Mutating an antibody Fv against an acyl carrier protein

The starting design was an antibody Fv that sat on an acyl carrier protein from Actinomycetes, using all three heavy-chain CDRs and two from the light chain. Nobody measured binding here: the structures and outcomes alike came from a prediction model.

Target: MNQTQQPSPSRTDGTDGPAGGHPAGGRPTAGAVTGWVLAFLAELLDVSPDEIDPATPLDELGVDSATVLVMCAGLAAEFGIPVRPRDVLDHFTADAVGEHLSAPLPAGV

Starting design: VH: EVTLKESGPALVKPTQTLTLTCTFSGFSLTTKDMDVGWIRQPPGKALEWLANIHYNDKKYYNPSLKNRLTISKDTSKNQVVLTMTNMDPVDTATYYCAREDYTAFDVWGQGTMVTVSS VL: DIQMTQSPSSLSASVGDRVTITCLASEDISYVLAWYQQKPGKAPKLLIYAASTLQSGVPSRFSGSGSGTDYTLTISSLQPEDFATYYCQQLYIEPYTFGGGTKVEIK

Structure prediction before any mutation:
């Protein structure tokens, strides 16, 4: 994939994993994934991430089928997990993608 | 320990409807990221994916068979049911249910052999 | 549909040999690929998911690699219990298609 002009939200904890490879690793947190999606949308729309309601359907924010493929590649590279088009299309808000791709929460009690 | 077990008829006549039940334990189909799916294998042949049902009740079907397949779940009974209409001798196979934990079928039932003949 | 072309369809090998099995996807499947082992009369057993991640309890002689459309299962030193049929499966886009299988036999 020729990845140009793509926003890349980074967490700077000292290292980023290799881009495009398949890293072994655990699932990210919902907040980290939602934050990445908001940063991606912010770059796409030329706004601050704080201006985007994470509950807004992604098609209302200009995400089409081509954008979904870019999101899948970006999420996979950032978090080191496989990301399928259904993972975005069936969970079509920043919050829904975040919840879907994150580690399951522990049982309440 | 996670287990799945298929139940249903061993013999079905052509044109009849097959109903298979997957009963599982050690996990709940209300847990995030869990699917239960059905895969079949004709004798001596490769595996073929049939359908999945997701924990949120989203359903996925093999398009070549979608007019014949219905998948449903009863989470209170830990069961998933597959119905396949208009059975034909070419549908003779071992039918498996299996759990998909995100990107792979990680636990499989033992399978049930279904023979379709007059 | 994404076709999975698995090769070879069969091979003969000796205990201790290095065995390589390949799967070629007709489209990019973005690492969403699993490898299974199946012995006669038994259900498949997951070996590797997400192309290269070893399932818990699977011996480290099994490894997976690849990207895009080209994926490989390697058994670094074949053991007697490894004689089986191996399948790849893509789970990227429905239908979740399997390869045709590779039967690994004792030479």
């Amino acid at each position: 994939m020729n990845q140009t002009q793509q926003p890349s939200p980074s967490r700077t904890d000292g290292t980023d994993g290799p881009a495009g490879g398949h890293p072994a690793g655990g699932r990210p947190t919902a907040g980290a994934v939602t934050g990445w999606v908001l940063a991606f949308l912010a770059e796409l729309l030329d706004v601050s991430p704080d201006e985007i309601d994470p509950a807004t359907p992604l098609d209302e924010l200009g995400v089409d089928s081509a954008t979904v493929l870019v999101m899948c590649a970006g999420l996979a590279a950032e978090f080191g997990i496989p990301v399928r088009p259904r993972d975005v299309l069936d969970h079509f808000t920043a919050d829904a993608v975040g919840e879907h791709l994150s580690a399951p929460l522990p049982a309440g009690v | 320990e996670v287990t799945l077990k298929e139940s249903g008829p061993a013999l079905v006549k052509p044109t009849q409807t097959l109903t298979l039940t997957c009963t599982f334990s050690g996990f709940s189909l209300t847990t995030k990221d869990m699917d239960v799916g059905w895969i079949r294998q004709p004798p001596g042949k490769a595996l073929e994916w049939l359908a999945n049902i997701h924990y949120n009740d989203k359903k996925y079907y093999n398009p070549s068979l979608k007019n014949r397949l219905t998948i449903s779940k009863d989470t209170s009974k830990n069961q998933v049911v597959l119905t396949m209409t208009n059975m034909d001798p070419v549908d003779t196979a071992t039918y498996y249910c299996a759990r998909e934990d995100y990107t792979a079928f990680d636990v499989w039932g033992q399978g049930t052999m279904v023979t379709v003949s007059s | 549909d994404i076709q999975m072309t698995q090769s070879p369809s069969s091979l003969s090998a000796s205990v201790g040999d290095r065995v390589t099995i390949t799967c070629l996807a007709s489209e990019d499947i973005s690492y969403v690929l699993a490898w299974y082992q199946q012995k006669p009369g038994k259900a498949p057993k997951l070996l590797i998911y997400a192309a290269s991640t070893l399932q818990s309890g699977v011996p480290s002689r099994f490894s997976g690699s690849g990207s895009g459309t080209d994926y490989t299962l390697t058994i670094s030193s074949l053991q007697p219990e490894d004689f089986a049929t191996y399948y790849c499966q893509q789970l990227y886009i429905e239908p979740y298609t399997f390869g045709g299988g590779t039967k690994v036999e004792i030479k």

I'll mark binder residues H: or L: and leave target residues bare, numbering each chain sequentially. At the outset, H:E100 formed a salt bridge with R84, H:D35 and L:E94 paired with R86, and H:Y102 and L:Y92 lay against P82 and P85, respectively.

1. We began with H:K32L/L:Y31S. The lysine hydrogen-bonded to E99 and S102, near the like-charged R27; the tyrosine had no steady partner. In silico, the pair left affinity about the same. The leucine only grazed L105 and P106, so lost bonds may have offset reduced repulsion. The start remained our baseline.

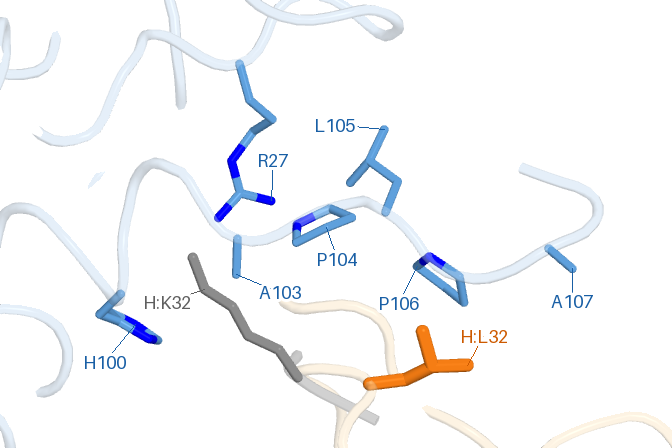
H:K32L near R27, L105 and P106, with the old side chain gray, the new one orange and target residues blue. Each close-up shows one of several predicted models, with close polar atoms joined by dashes; the description keeps to bonds found in a majority of the models.

2. Next came H:D35T/L:Y92L, replacing a salt bridge to R86 and a ring against R84 and P85. Predicted binding came out weaker than the baseline's. Leucine kept both neighbors, while threonine offered R86 only a hydrogen bond, so the missing charge may have mattered.

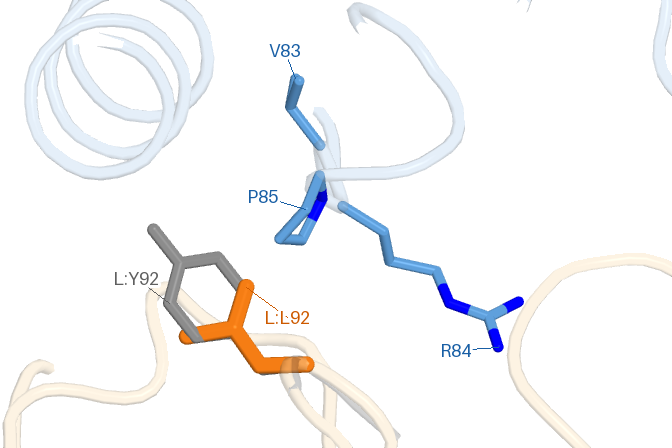
L:Y92L beside V83, R84 and P85, with the old binder laid onto the new pose.

3. H:D35E lengthened the acid paired with R86. Versus the baseline, this design was predicted to be the stronger binder. The bridge survived, and H:E100 now reached R86 too, suggesting that the extra methylene let both acids settle around the arginine. This became the baseline.

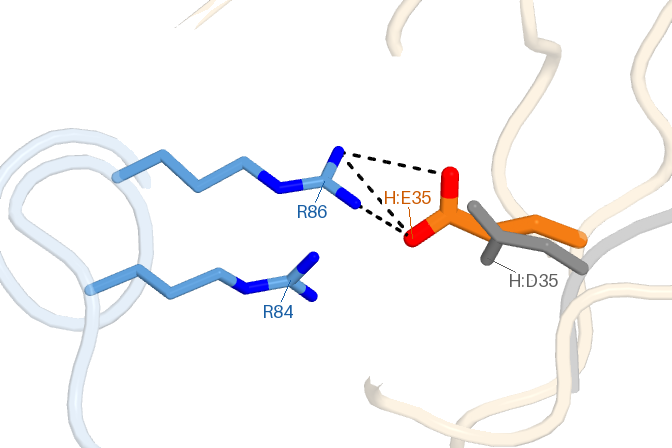
H:D35E with R84 and R86.

4. H:D33F/L:S52D replaced an aspartate bridged to R27 and a serine without lasting contacts. The design showed far poorer modelled binding. Phenylalanine rested on R27 and H100, and the new aspartate merely brushed S8 and S10. Packing probably could not replace the charge pair.

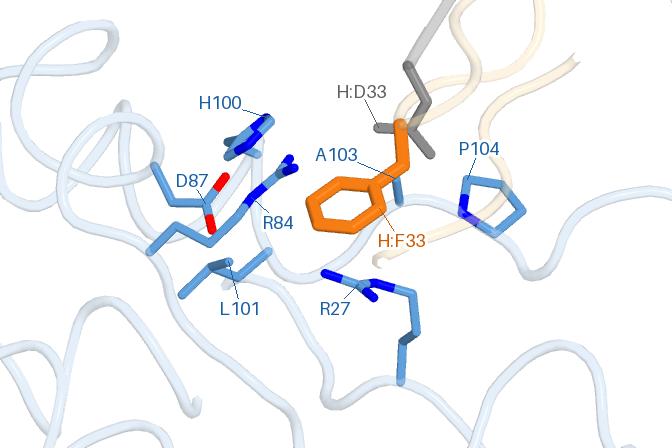
H:D33F near R27, H100 and P104.

5. H:G26F/L:Y92F changed a glycine with no steady contact and the tyrosine against R84 and P85. These mutations undermined the computed interaction. L:F92 kept those partners and added L69, while H:F26 found none and H:Y60 lost its packing against D90. The contacts offer no clear explanation.

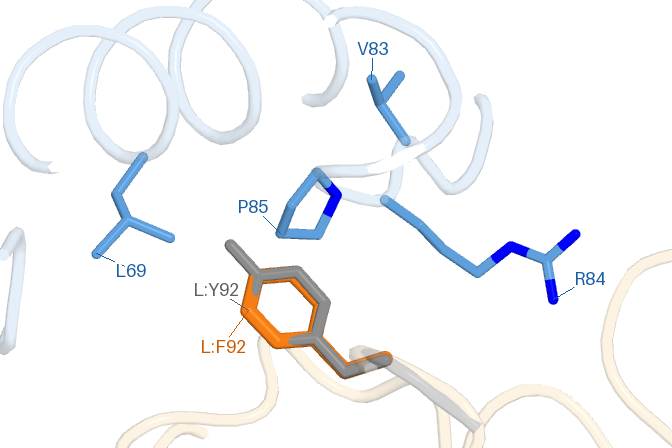
L:Y92F with L69, R84 and P85, the old binder overlaid on the new pose.

6. H:Y102R/L:Y92F repeated that light-chain mutation and replaced the tyrosine that packed and hydrogen-bonded with P82 and D87. For this pair, predicted binding got worse. Arginine kept a backbone bond to R84 but turned toward H100 and L105, and L:F92 again added L69. Leaving P82 and D87 may have contributed.

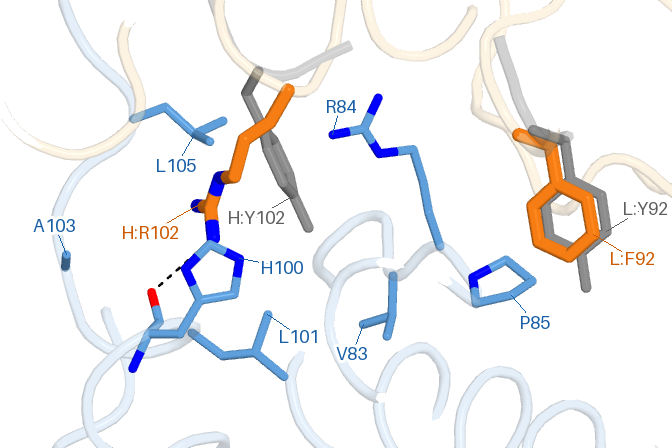
H:Y102R/L:Y92F with R84, P85, H100 and L105.

7. L:Y31L/L:V32Y changed the unengaged tyrosine and the valine against P82 and R84. In silico, this lowered affinity sharply. The new tyrosine touched P82, V83 and R84, the leucine found no stable partner, and H:K32 lost bonds to the target's backbone. Perhaps the larger ring pushed the binder out of position.

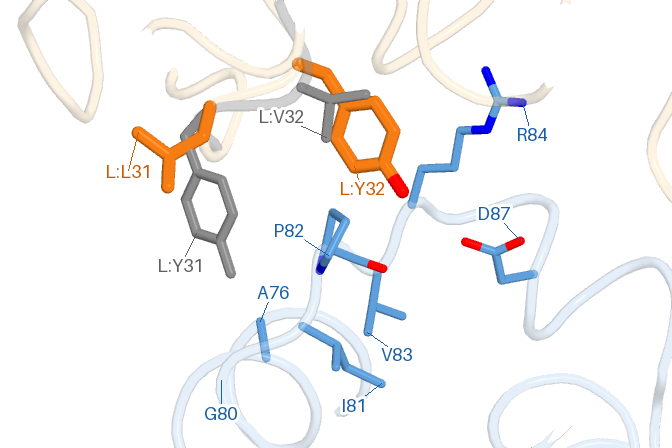
L:Y31L/L:V32Y near A76 and the stretch from G80 to R84.

8. H:T31A/H:E35D altered a threonine without steady contacts and shortened the acid on R86 again. Computed binding came out weaker than the baseline's. Alanine stayed unengaged and aspartate kept its bridge, but H:Y60 and L:E94 lost their bonds to R86. That again suggests glutamate's reach was useful.

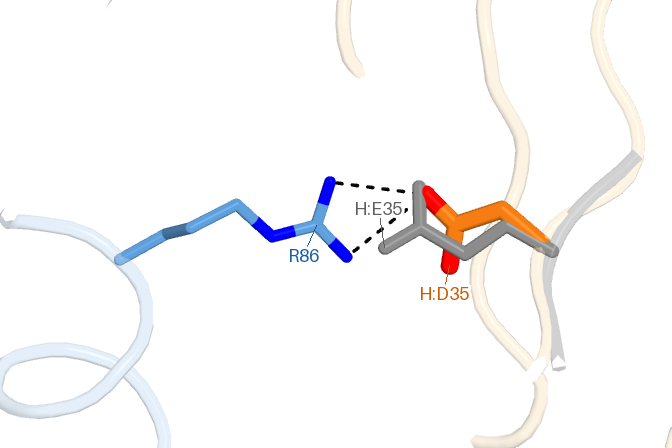
H:E35D and R86, with the old binder laid onto the new pose.

9. H:Y60F/H:Y102R replaced two tyrosines, the first hydrogen-bonded to R86 and D90, the second to P82 and D87. Against the baseline, this was predicted to be the weaker binder. Phenylalanine kept only its packing against R86, and arginine again swung toward H100. Either set of lost bonds could be responsible.

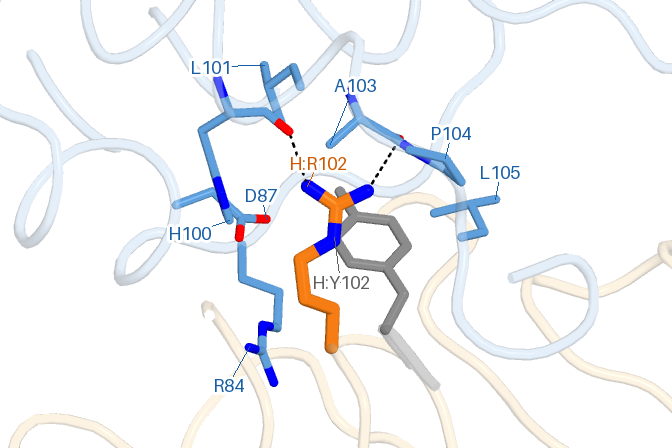
H:Y102R among R84, D87, H100 and A103.

10. H:Y60K/L:I93T changed that same partner of R86 and D90, plus an isoleucine touching P85. The design showed much poorer predicted binding. The model could not place it reliably, so I can't describe new contacts. Repulsion between lysine and R86 is only a guess.

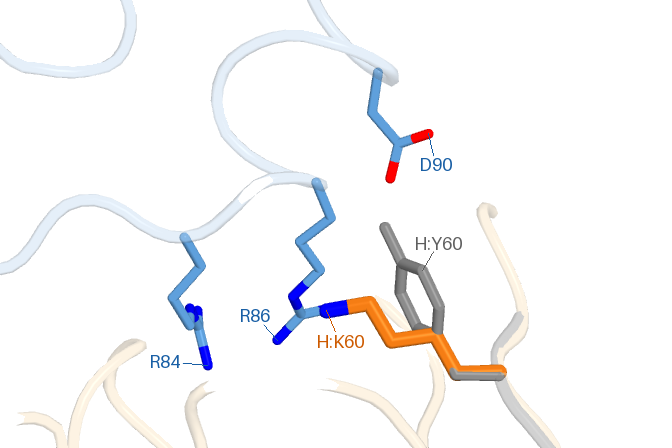
H:Y60K near R84, R86 and D90, with the variant laid onto the earlier design's pose.

11. L:Y31H/L:V32T revisited the free tyrosine and the valine on P82 and R84. The modelled strength of the interaction was essentially undisturbed, and the baseline stayed. Histidine made no lasting contact, while threonine kept both of valine's partners, probably because the two are so similar in shape.

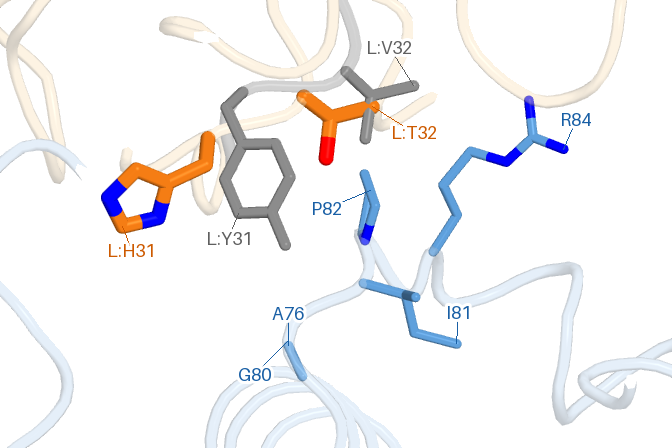
L:Y31H/L:V32T with G80, P82 and R84.

12. L:I93R/L:E94D replaced the isoleucine on P85 and the glutamate bridged to R86. Here, predicted binding got far worse. Neither new residue held on to the target. Aspartate was plausibly too short, and arginine ill suited to an already positive patch.

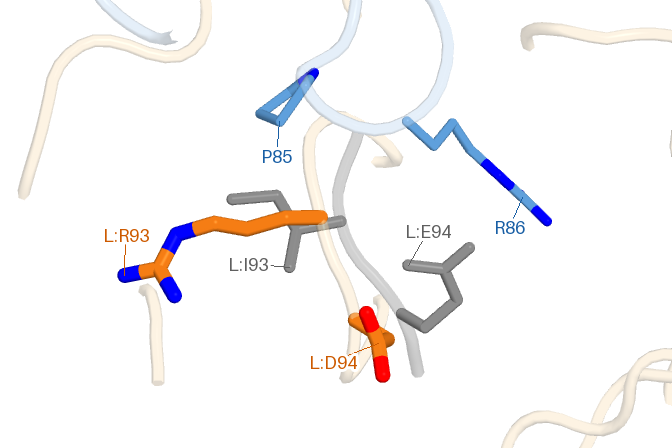
L:I93R/L:E94D beside P85 and R86.

13. H:Y102I/L:E94W exchanged the tyrosine on P82 and D87 and that same partner of R86. In silico, the mutations lowered affinity. Isoleucine made no steady contact, and tryptophan simply leaned on R86. Both gave up polar bonds, which likely contributed.

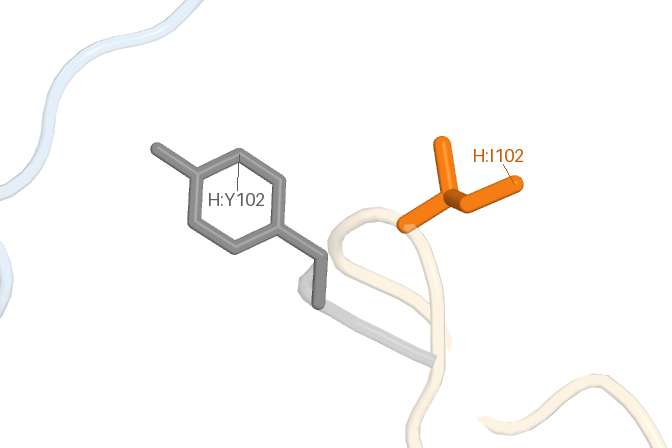
H:Y102I, with the old binder laid onto the new pose and no target residue close enough to draw.

14. H:T103V/L:Y31L changed a threonine against P82 and the unengaged light-chain tyrosine. Predicted binding came out stronger than the baseline's. Valine touched P82 and R84, leucine nestled against A76, G80, I81 and P82, and L:S30 reached C72 and A73 in the shifted pose. Broader nonpolar packing probably helped, though I can't credit either mutation alone; this leucine had found no partner in design 7. Both were carried forward.

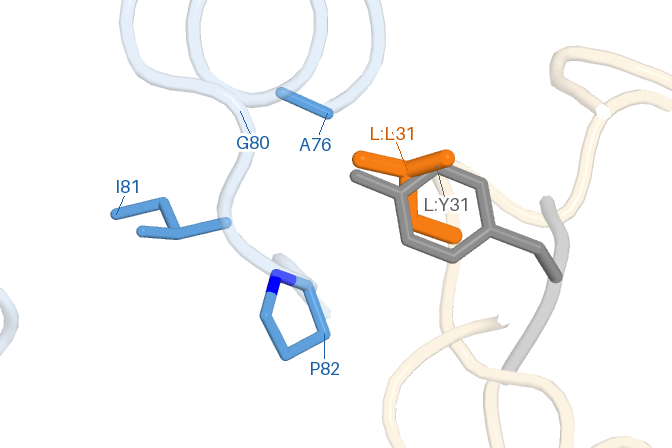
L:Y31L with A76, G80, I81 and P82.

15. H:Y60E/H:D101V replaced a tyrosine bonded to R86 and an aspartate that just skimmed P106. Versus the baseline, this design was the stronger binder in the prediction. Valine settled on P106 and V109, and H:Y102 and L:Y49 also reached V109. Glutamate hardly met R86, so the nonpolar contacts seem the likelier cause, although neither mutation was tried alone. This became the baseline.

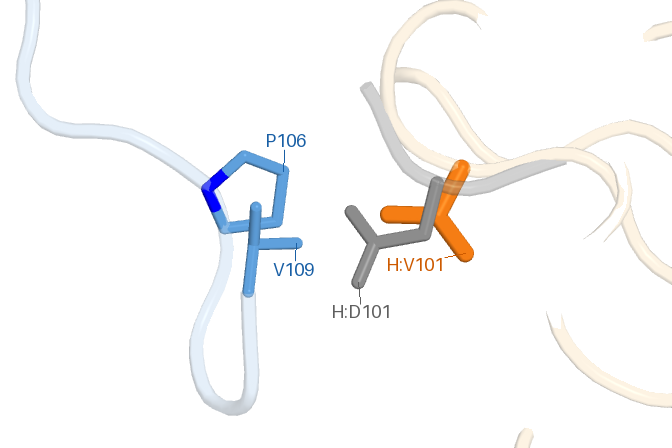
H:D101V with P106 and V109.

16. H:V101T/L:Y92W altered that valine on P106 and V109, and a tyrosine now touching L69, C72, V83, R84 and P85. Together they badly undermined the computed interaction. Threonine lost V109 and scarcely reached P106, while tryptophan lost L69 and V83. Added polarity at one site and bulk at the other may have spoiled the fit.

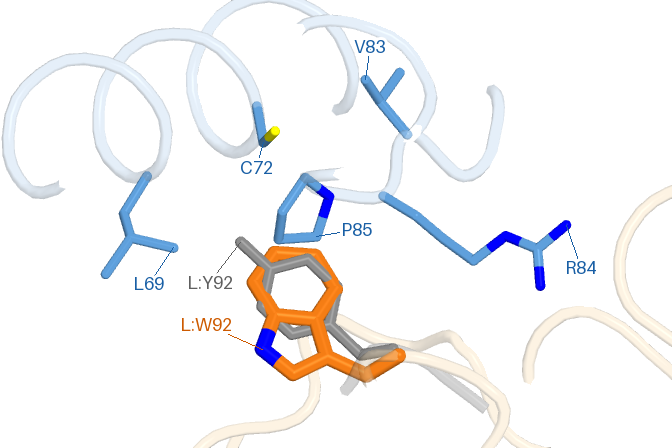
L:Y92W among L69, C72, V83, R84 and P85.

17. L:S30L/L:I93W replaced a serine that touched C72 and bonded to the backbones of A73 and V83, along with the isoleucine on P85. With this pair, modelled binding got much worse. Tryptophan stayed on P85, but leucine met C72 and A73 without either hydrogen bond, and L:L31 lost A76 and G80. The larger side chains probably prevented a close approach.

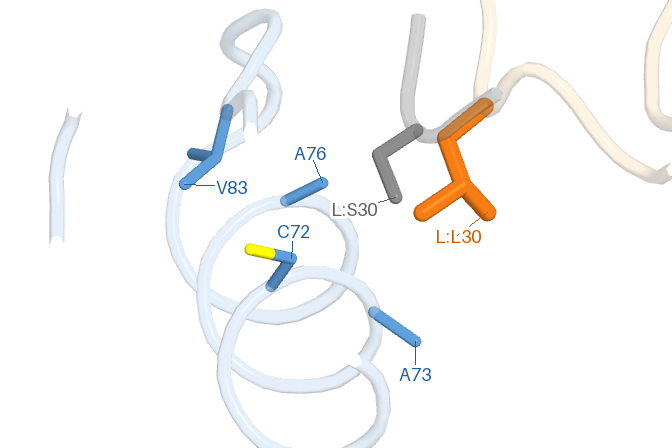
L:S30L with C72, A73, A76 and V83.

The best overall was design 15, carrying H:D35E/H:Y60E/H:D101V/H:T103V/L:Y31L. It was predicted to bind far better than the start, with a confidently modelled interface.

Final design: VH: EVTLKESGPALVKPTQTLTLTCTFSGFSLTTKDMEVGWIRQPPGKALEWLANIHYNDKKEYNPSLKNRLTISKDTSKNQVVLTMTNMDPVDTATYYCAREVYVAFDVWGQGTMVTVSS VL: DIQMTQSPSSLSASVGDRVTITCLASEDISLVLAWYQQKPGKAPKLLIYAASTLQSGVPSRFSGSGSGTDYTLTISSLQPEDFATYYCQQLYIEPYTFGGGTKVEIK

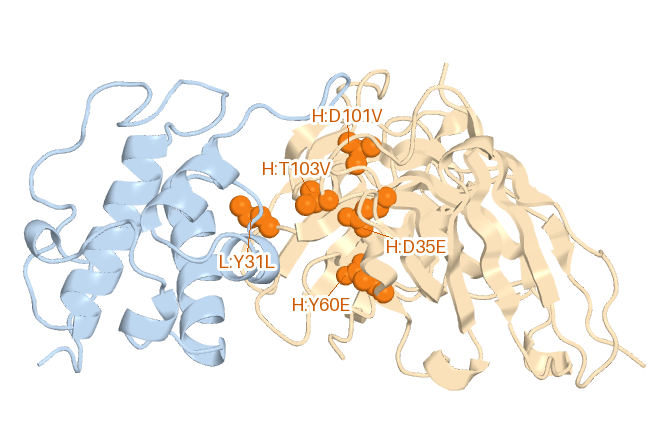
The whole final complex, with the target pale blue, the binder pale orange and side chains that differ from the start as orange spheres.

So what does this target want? The predictions favored acids facing its arginines: glutamate at H:35 for R86, the only mutation tested alone, and H:E100 for R84. Around them, they favored aliphatic side chains, with valine at H:101 for P106 and V109, valine at H:103 for P82, and leucine at L:31 for the patch from A76 to P82. They also favored keeping tyrosines at H:102 and L:92, serine at L:30, isoleucine at L:93 and a compact branched residue at L:32.

The warnings are less certain, because those mutations came in pairs. Still, the predictions argued against adding positive charge near R86, removing or shortening the acids that formed salt bridges, and putting bulky side chains at L:30, L:32 or L:93.